Q: What is the target, and where does the binder sit on it?

A: It is an XRE family transcriptional regulator from Bacillota, possibly just one domain of it. The binder, a nanobody, sits against a largely helical patch and its neighboring loops. All structures and outcomes here are computed predictions, and none is confirmed by experiment.

Q: Here is the target sequence: MSSVINQDISIGSNLKALRLRNKLSQEAVAARLQVMGFIMSREIISQIELGRHNIRVSVLLALKELYHATFDEIFADLSFRINESDIE

And here is the starting nanobody: QVQLVESGGGLVQPGGSLRLSCAASGFTFSSYIMIWVRQAPGKGPEWIAYIHDSIIDIRDDSTKGRFTISRDNAKNTLYLQMTSLKPEDTALYYCARLSEWEDDIAYRGPGTQVTVSS

Modelled complex:
């Protein structure tokens, strides 16, 4: 069972902004992750950036390094609320 | 309805400063990557800077150190502070909202003209 970040609160738009700062296409990011040994595609990167796909912790760390980003940037400007059904 | 309206342009002398504003409405302003773009006569559009949360990129080396992008989410306003203006900065400046799905512009404003001339 893989350890993943479930995007119940999306970080995808932050990741997109960081990719654009590095002047990388989604295809280029997927290719670089493939060289690192990840099973990855442009479509998976797109779905991650839309908040529709889980993110393995190892993938997140690879993206952080690839984008030269801080964790504060990756998790910037997030808000949450407690779902009342989850409390029970 | 998405609306973006720029202001603050005008005629300035070389070395001068201007602060451009972009008033946004019709969407959750803080949730989107916002961009300043300029287009000089006879040239294609040039992405100068963008901002999302604390992530800022000044795209062009000639504007680094002279232009600063910022946003005020409480006022739904995007800013571009320009200093040390040069004649080559003469262009129509507009703000834009980046598409969520593509690396392209989804919406843009009509722009504000900046003219740098002695």
């Amino acid at each position: 069972m893989s350890s993943v970040i479930n995007q119940d609160i999306s970080i995808g738009s932050n990741l997109k902004a960081l990719r654009l700062r590095n002047k990388l296409s989604q295809e280029a990011v997927a290719a670089r992750l493939q060289v690192m040994g990840f099973i990855m595609s442009r479509e998976i990167i797109s779905q991650i950036e839309l908040g529709r796909h889980n993110i393995r912790v190892s993938v997140l760390l690879a993206l952080k390094e690839l984008y030269h980003a801080t964790f504060d940037e990756i998790f910037a400007d997030l808000s949450f609320r407690i779902n009342e059904s989850d409390i029970e | 309805q998405v609306q973006l309206v720029e202001s603050g342009g005008g005629l300035v002398q070389p070395g001068g400063s201007l602060r451009l504003s972009c008033a946004a409405s019709g969407f959750t302003f803080s949730s989107y990557i916002m961009i300043w773009v300029r287009q000089a006569p006879g040239k294609g559009p040039e992405w100068i800077a963008y901002i999302h949360d604390s992530i800022i990129d000044i795209r062009d080396d000639s504007t680094k150190g002279r232009f600063t992008i910022s946003r005020d989410n409480a006022k739904n306003t995007l800013y571009l502070q320009m200093t040390s203006l040069k004649p080559e900065d003469t262009a129509l400046y507009y703000c834009a909202r980046l598409s969520e799905w593509e690396d392209d512009i989804a919406y843009r404003g009509p722009g504000t003209q900046v003219t740098v001339s002695s």

How are the mutations numbered and compared?

A: Numbering runs sequentially along each chain, with no antibody scheme. Mutations are always in the binder, and each step is compared with the parent sequence, the best design so far.

Q: In CDR3, D103 forms a salt bridge with target R19 and rests against L20. Would you expect D103L to loosen the binder's hold?

A: Yes, the predicted hold loosens greatly, and the parent sequence stays. The variant has no reliable placement on the target. Leucine cannot pair with arginine's positive charge, so the missing salt bridge is the likely cause.

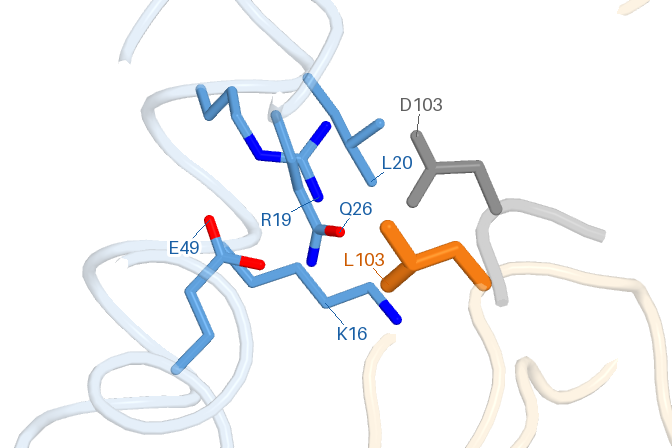
D103L is overlaid on the parent's pose, with the old side chain gray, the new one orange, and target residues including K16, R19 and L20 blue. Only one of the repeated predictions is pictured each time, with dashes for its possible hydrogen bonds; the text counts only contacts that most of the models share.

Q: I33 in CDR1 lies against target K16 and A17, while S54 in CDR2 grazes target E73 and A76. Claim: I33M/S54N is predicted to bind better than the parent sequence. Agree or disagree?

A: Disagree; it is predicted to bind far worse, with no dependable binding arrangement. The longer methionine may crowd the helix, but either mutation could be responsible.

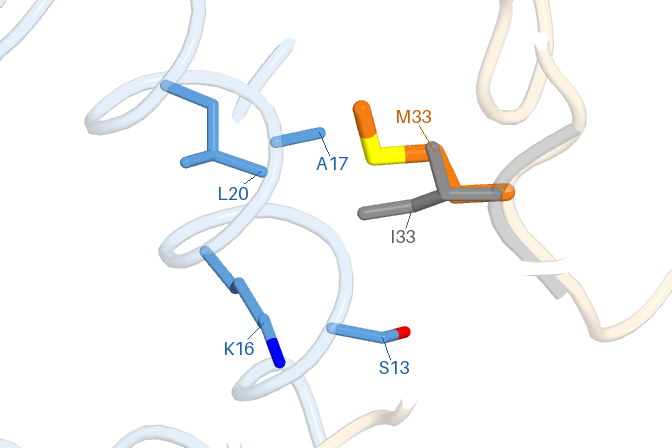
I33M is overlaid on the parent's pose beside target S13, K16, A17 and L20.

Q: D103K replaces the aspartate paired with target R19 by lysine. Is predicted binding tightened or loosened?

A: Greatly loosened, by the look of the prediction, and the binder's position becomes uncertain. Lysine would face R19 with a like charge. Since neutral leucine also fares badly, losing the attraction may be explanation enough.

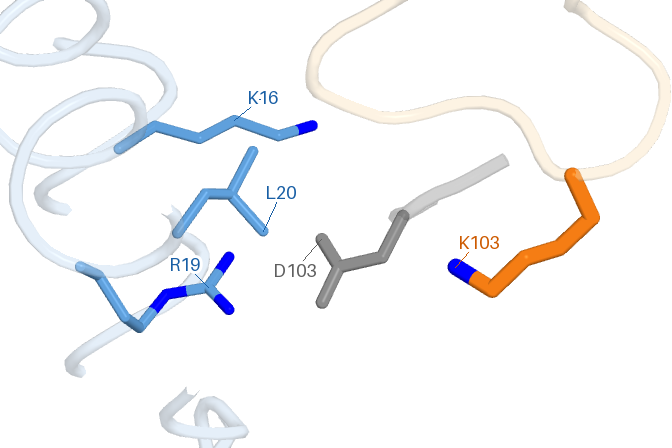
D103K is overlaid on the parent's pose near target K16, R19 and L20.

Q: S31 in CDR1 has no consistent target contact, and E102 in CDR3 hydrogen-bonds through its backbone to target K16. Would you expect S31K/E102T to loosen the hold?

A: No, the predicted hold tightens, and both mutations enter the parent sequence. K31 finds no lasting partner either, and T102 keeps the backbone bond. These contacts do not explain the gain or show which mutation supplies it.

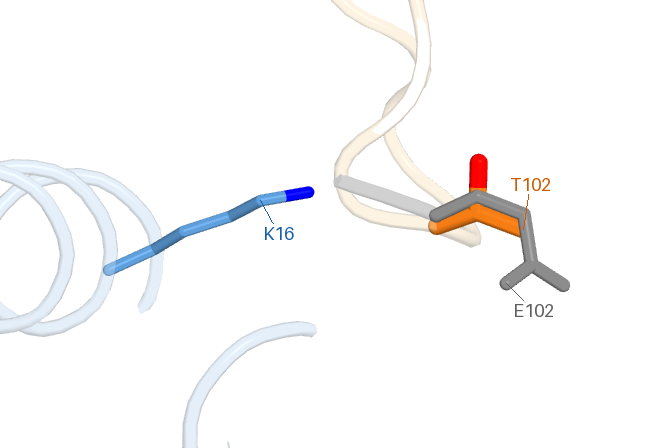
E102T is shown with target K16.

Q: R59 in CDR2 hydrogen-bonds to the backbone of target L20. Suppose I claim R59P is a better predicted binder. Do you agree?

A: I disagree; it is predicted to be about equal, so R59 stays. Proline makes no regular contact with the target, which suggests that this hydrogen bond contributes little.

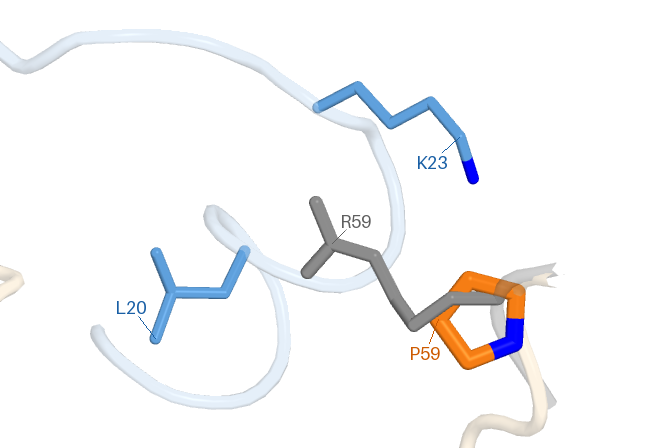
R59P is shown with target L20 and K23.

Q: In CDR2, H52 hydrogen-bonds to target S13 and N14 and presses against both and A17. Binder I55 lies against target N14, A17, L18 and R21. With H52T/I55N, is modelled binding tightened or loosened?

A: It is predicted to loosen sharply, and no trustworthy pose emerges. Threonine may be too short to replace histidine's bonds, and asparagine gives up a hydrophobic surface, but their effects cannot be separated here.

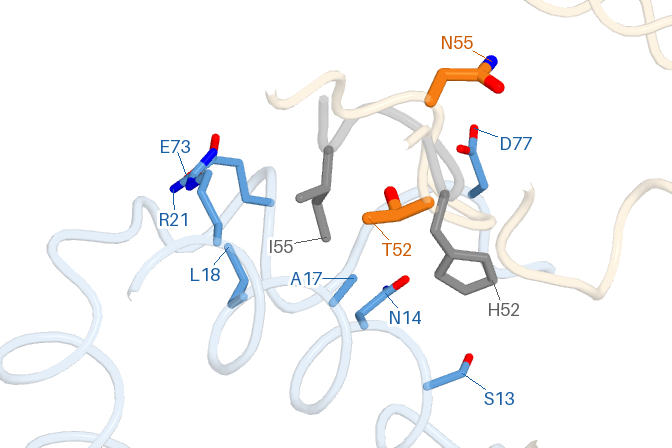
H52T/I55N is overlaid on the parent's pose near target S13, N14, A17, L18 and R21.

Q: I33L rearranges the side chain resting on target K16 and A17 without changing its size. Would you expect it to loosen the hold?

A: Yes, the computed hold loosens. L33 keeps A17 but loses K16. Elsewhere, binder I55 parts from target R21 and binder D103 from target L20, although the backbone of binder W101 gains hydrogen bonds to target Q26 and S46. Moving the side chain's branch point seems to change how the binder sits on the helix.

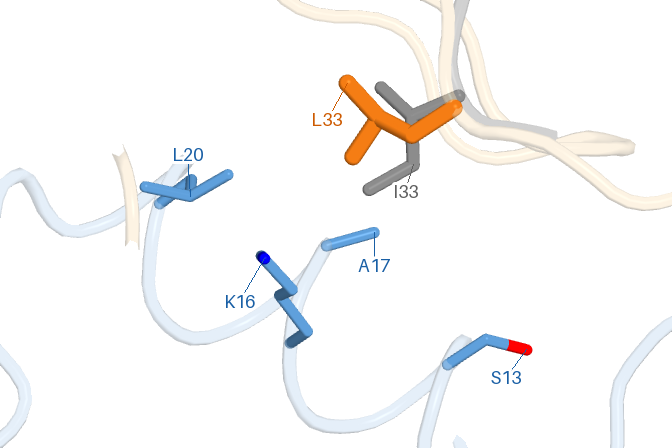
I33L is shown with target S13, K16, A17 and L20.

Q: R59W replaces the arginine bonded to the backbone of target L20. Claim: its predicted binding beats the parent sequence. Agree or disagree?

A: Disagree; it is predicted to bind worse. W59 only brushes target K23, and binder I55 loses target R21. Proline gives up the same hydrogen bond without apparent cost, so tryptophan's bulk is the likelier problem.

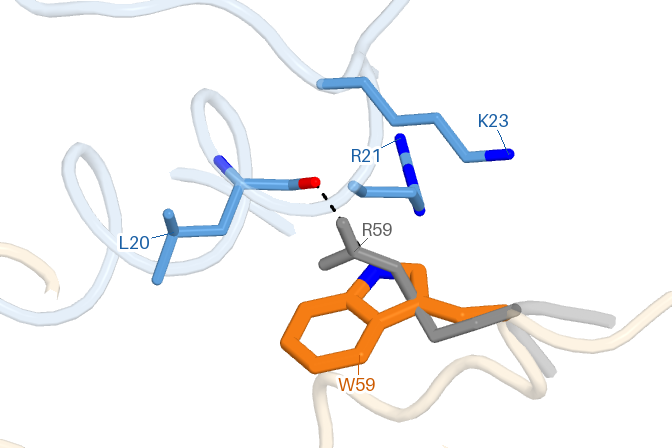
R59W is shown with target L20, R21 and K23.

Q: H52 bonds to target S13 and N14, while W101 in CDR3 leans on target L50 and R52. Does H52F/W101D tighten or loosen predicted binding?

A: It loosens predicted binding a great deal, leaving no convincing placement. Phenylalanine cannot make histidine's hydrogen bonds, and aspartate lacks tryptophan's broad ring. Either change, or both, could matter.

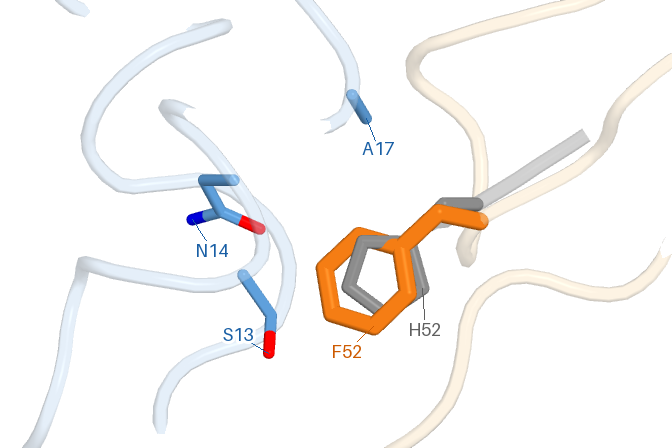
H52F is shown with target S13, N14 and A17.

Q: Would you expect H52L, which changes only the histidine bonded to target S13 and N14, to loosen the hold?

A: Yes, it loosens in the prediction. L52 still touches S13 and A17, but the hydrogen bonds are gone, as is the contact of binder I55 with target R21. Hydrophobic contact alone seems a poor substitute for the polar ring.

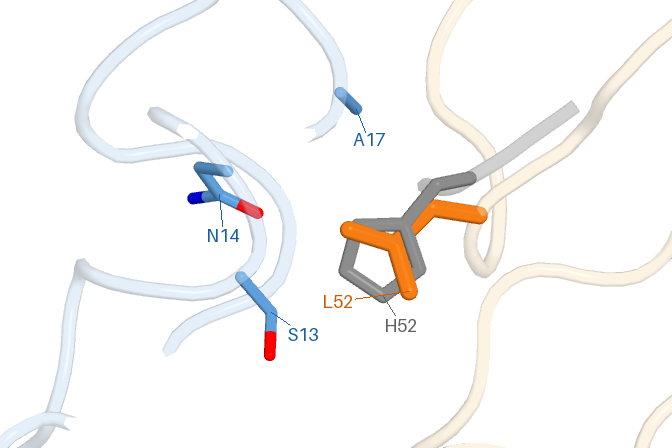
H52L is shown with target S13, N14 and A17.

Q: D57 in CDR2 sits against target R21. Would you agree that D57G is a better predicted binder than the parent sequence?

A: No, its computed binding is about equal, and D57 is kept. Glycine scarcely reaches R21, and binder I55 loses touch with it too. Those contacts apparently add little, despite the opposite charges of aspartate and arginine.

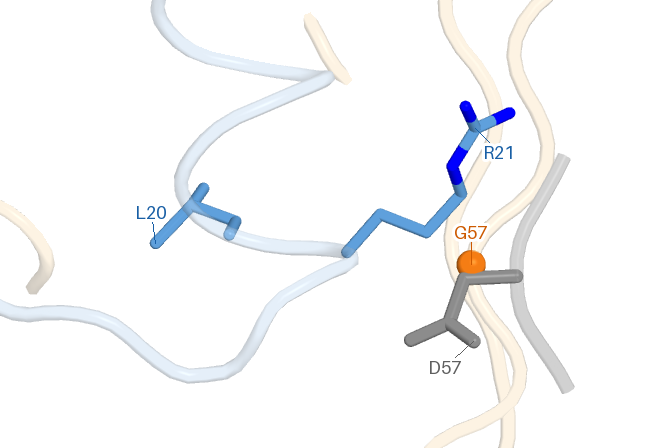
D57G is shown with target L20 and R21.

Q: D53 in CDR2 lies against target A76 and D77, close to the negative charge of D77. With D53S, is predicted binding tightened or loosened?

A: Tightened, going by the prediction, and D53S joins the parent sequence. S53 still touches D77, though no longer A76. A small, neutral, polar side chain probably relieves the repulsion between the aspartates.

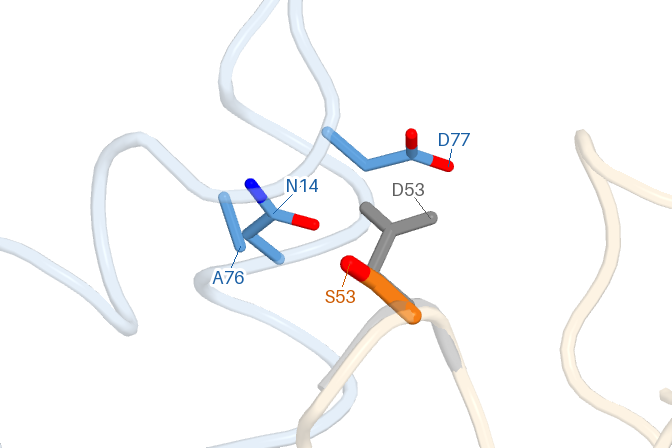
D53S is shown with target N14, A76 and D77.

Q: W101 rests on target L50 and R52, and the backbone of binder T102 bonds to target K16. Would you expect W101D/T102S to loosen the hold?

A: No, the predicted hold is essentially unchanged, and the pair is not carried forward. D101 still meets L50, though not R52, and S102 keeps the bond to K16. The large ring seems dispensable in this pairing, and a backbone bond can survive a change of side chain.

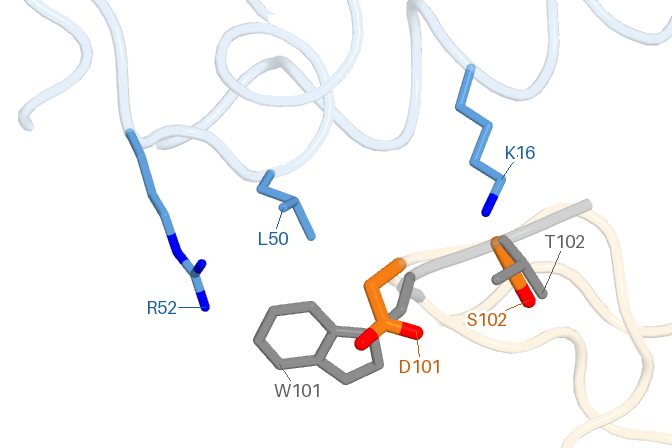
W101D/T102S is shown with target K16, L50 and R52.

Q: H52N/E100L replaces the histidine bonded to target S13 and N14, plus a CDR3 glutamate that only skims target K16 and L50 in this parent. Claim: it is predicted to bind better. Agree or disagree?

A: Disagree; it is predicted to bind far worse. Yet N52 bonds to S13 and N14, adds a bond to the S13 backbone and touches A17, while binder L100 meets target L50. Binder W101 loses target R52 and gains backbone bonds to target Q26 and S46. CDR3 may have shifted, but the contacts do not account for so large a drop or assign it to either mutation.

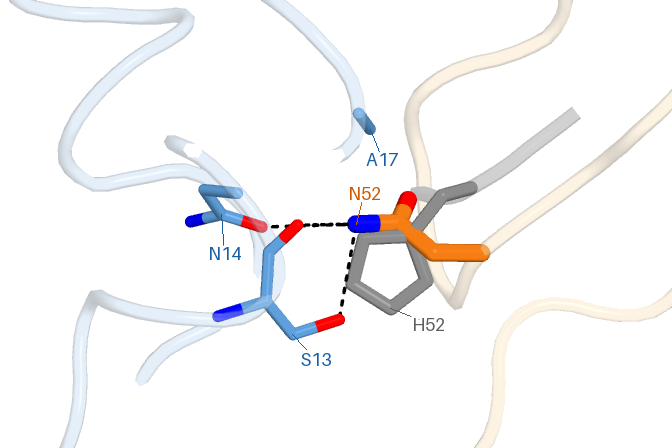
H52N is shown with target S13, N14 and A17.

Q: K31 has no stable partner on the target, and K31S restores the starting serine. Is modelled binding tightened or loosened?

A: Seemingly neither in the prediction, so K31 stays. S31 makes only glancing contact with target S13. This suggests that the earlier gain from S31K/E102T comes mainly from E102T, although the parent now also carries D53S.

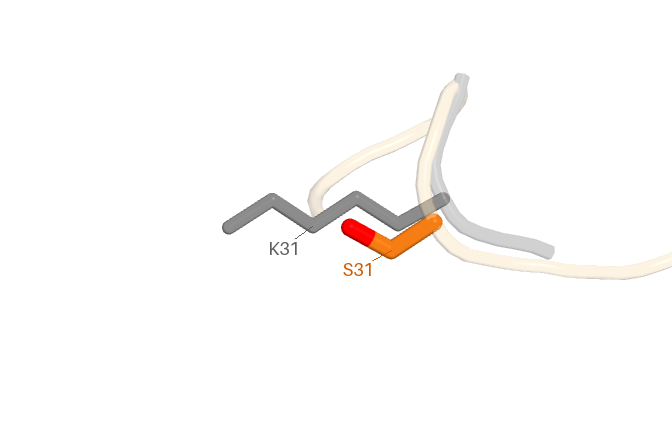
K31S is shown with no target residue near enough to be drawn.

Q: I56 in CDR2 hardly reaches target R21. Would you expect I56P to loosen the hold?

A: Yes, the modelled hold loosens greatly. P56 grazes target E73, and binder I58 takes over from D57 against target R21. Proline restricts the backbone and removes its amide hydrogen, so it may distort the loop carrying H52 and I55.

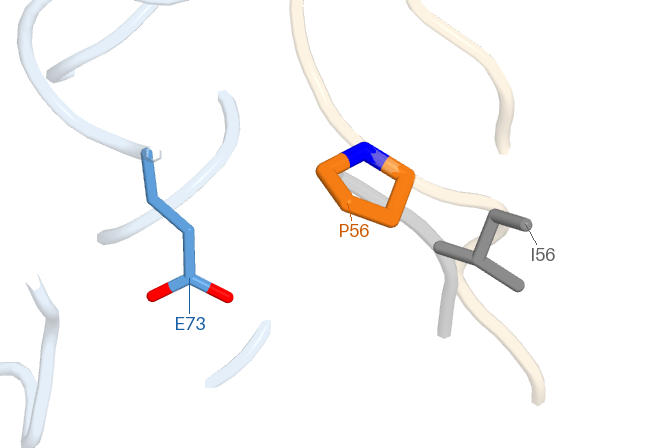
I56P is shown with target E73.

Q: H52 bonds to target S13 and N14, and L98 in CDR3 lightly touches target K16 and L20. Suppose I claim H52I/L98Q improves predicted binding. Do you agree?

A: I disagree; predicted binding is far worse, with no pose reliable enough to interpret. Isoleucine cannot supply histidine's hydrogen bonds, and glutamine may disturb packing at the base of CDR3. Their shares of the loss are unknown.

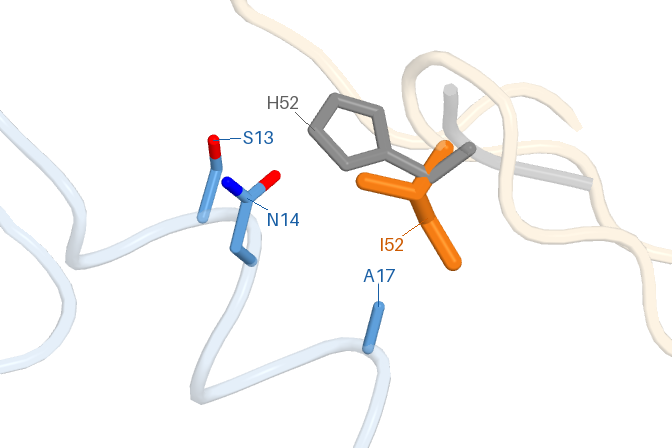
H52I is shown with target S13, N14 and A17.

Q: H52F alone puts a different ring where histidine bonds to target S13 and N14. Is predicted binding tightened or loosened?

A: Loosened, as modelled. F52 still lies against S13, N14 and A17 but forms no hydrogen bonds, which points to those bonds as histidine's advantage. The drop is smaller than with H52F/W101D, though the parent sequences differ.

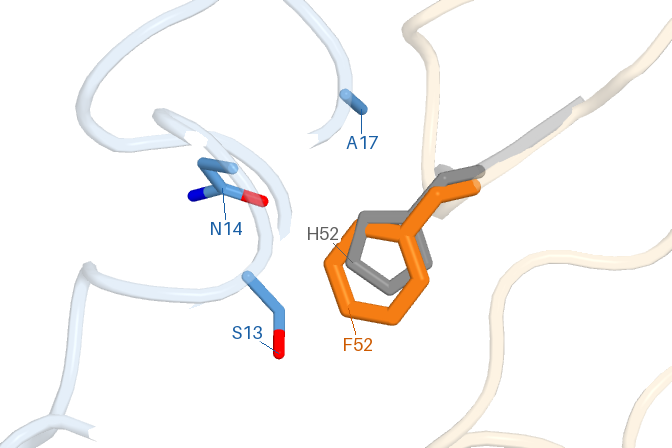
H52F is shown with target S13, N14 and A17.

Q: Y50 in CDR2 hydrogen-bonds to the backbone of target A17 and R21 and nestles against A17, L20 and R21. Would you expect Y50D to loosen the hold?

A: No, the predicted hold tightens, and Y50D is carried forward. D50 has no persistent target contact, so its contacts do not explain the gain. Removing a bulky ring might let the binder settle better, or a negative charge might suit this positively charged helix, but both ideas are conjecture.

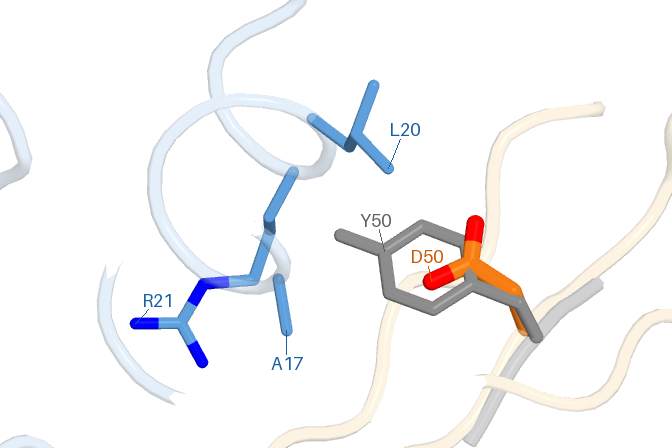
Y50D is shown with target A17, L20 and R21.

Q: Which design comes out best overall?

A: The S31K/Y50D/D53S/E102T variant, which is predicted to bind far better than the start and has a confidently modelled interface. Its sequence is: QVQLVESGGGLVQPGGSLRLSCAASGFTFSKYIMIWVRQAPGKGPEWIADIHSSIIDIRDDSTKGRFTISRDNAKNTLYLQMTSLKPEDTALYYCARLSEWTDDIAYRGPGTQVTVSS

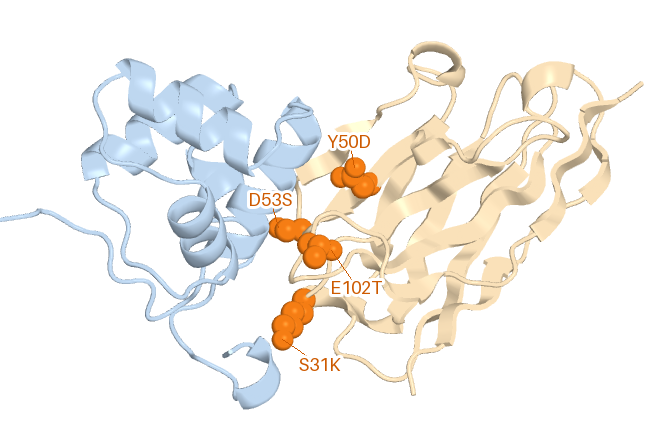
The whole final complex is shown with the target pale blue, the binder pale orange, and side chains that differ from the start as orange spheres.

Q: What does this target want from a binder?

A: The predictions favor a binder that fits along the target helix from S13 to R21, with histidine at binder position 52 to hydrogen-bond to target S13 and N14, and aspartate at 103 to pair with target R19. They prefer isoleucine over leucine at 33, against target K16 and A17. Binder I55 adds a broad contact with target N14, A17, L18, R21 and E73, though it is never changed alone. CDR3 meets target K16 through the backbone of residues 99, 100 and 102.

They also favor neutral serine at binder position 53 beside target D77, aspartate over tyrosine at 50, and probably threonine over glutamate at 102. Positions 31, 57 and 59 each tolerate a substitution, as does 101 alongside T102S.

The predictions argue against a nonpolar side chain at 52, losing the negative charge at 103, placing one at 53, tryptophan at 59 and proline at 56. More contact does not always mean better predicted binding, since positions 50 and 53 both improve the design while touching less of the target.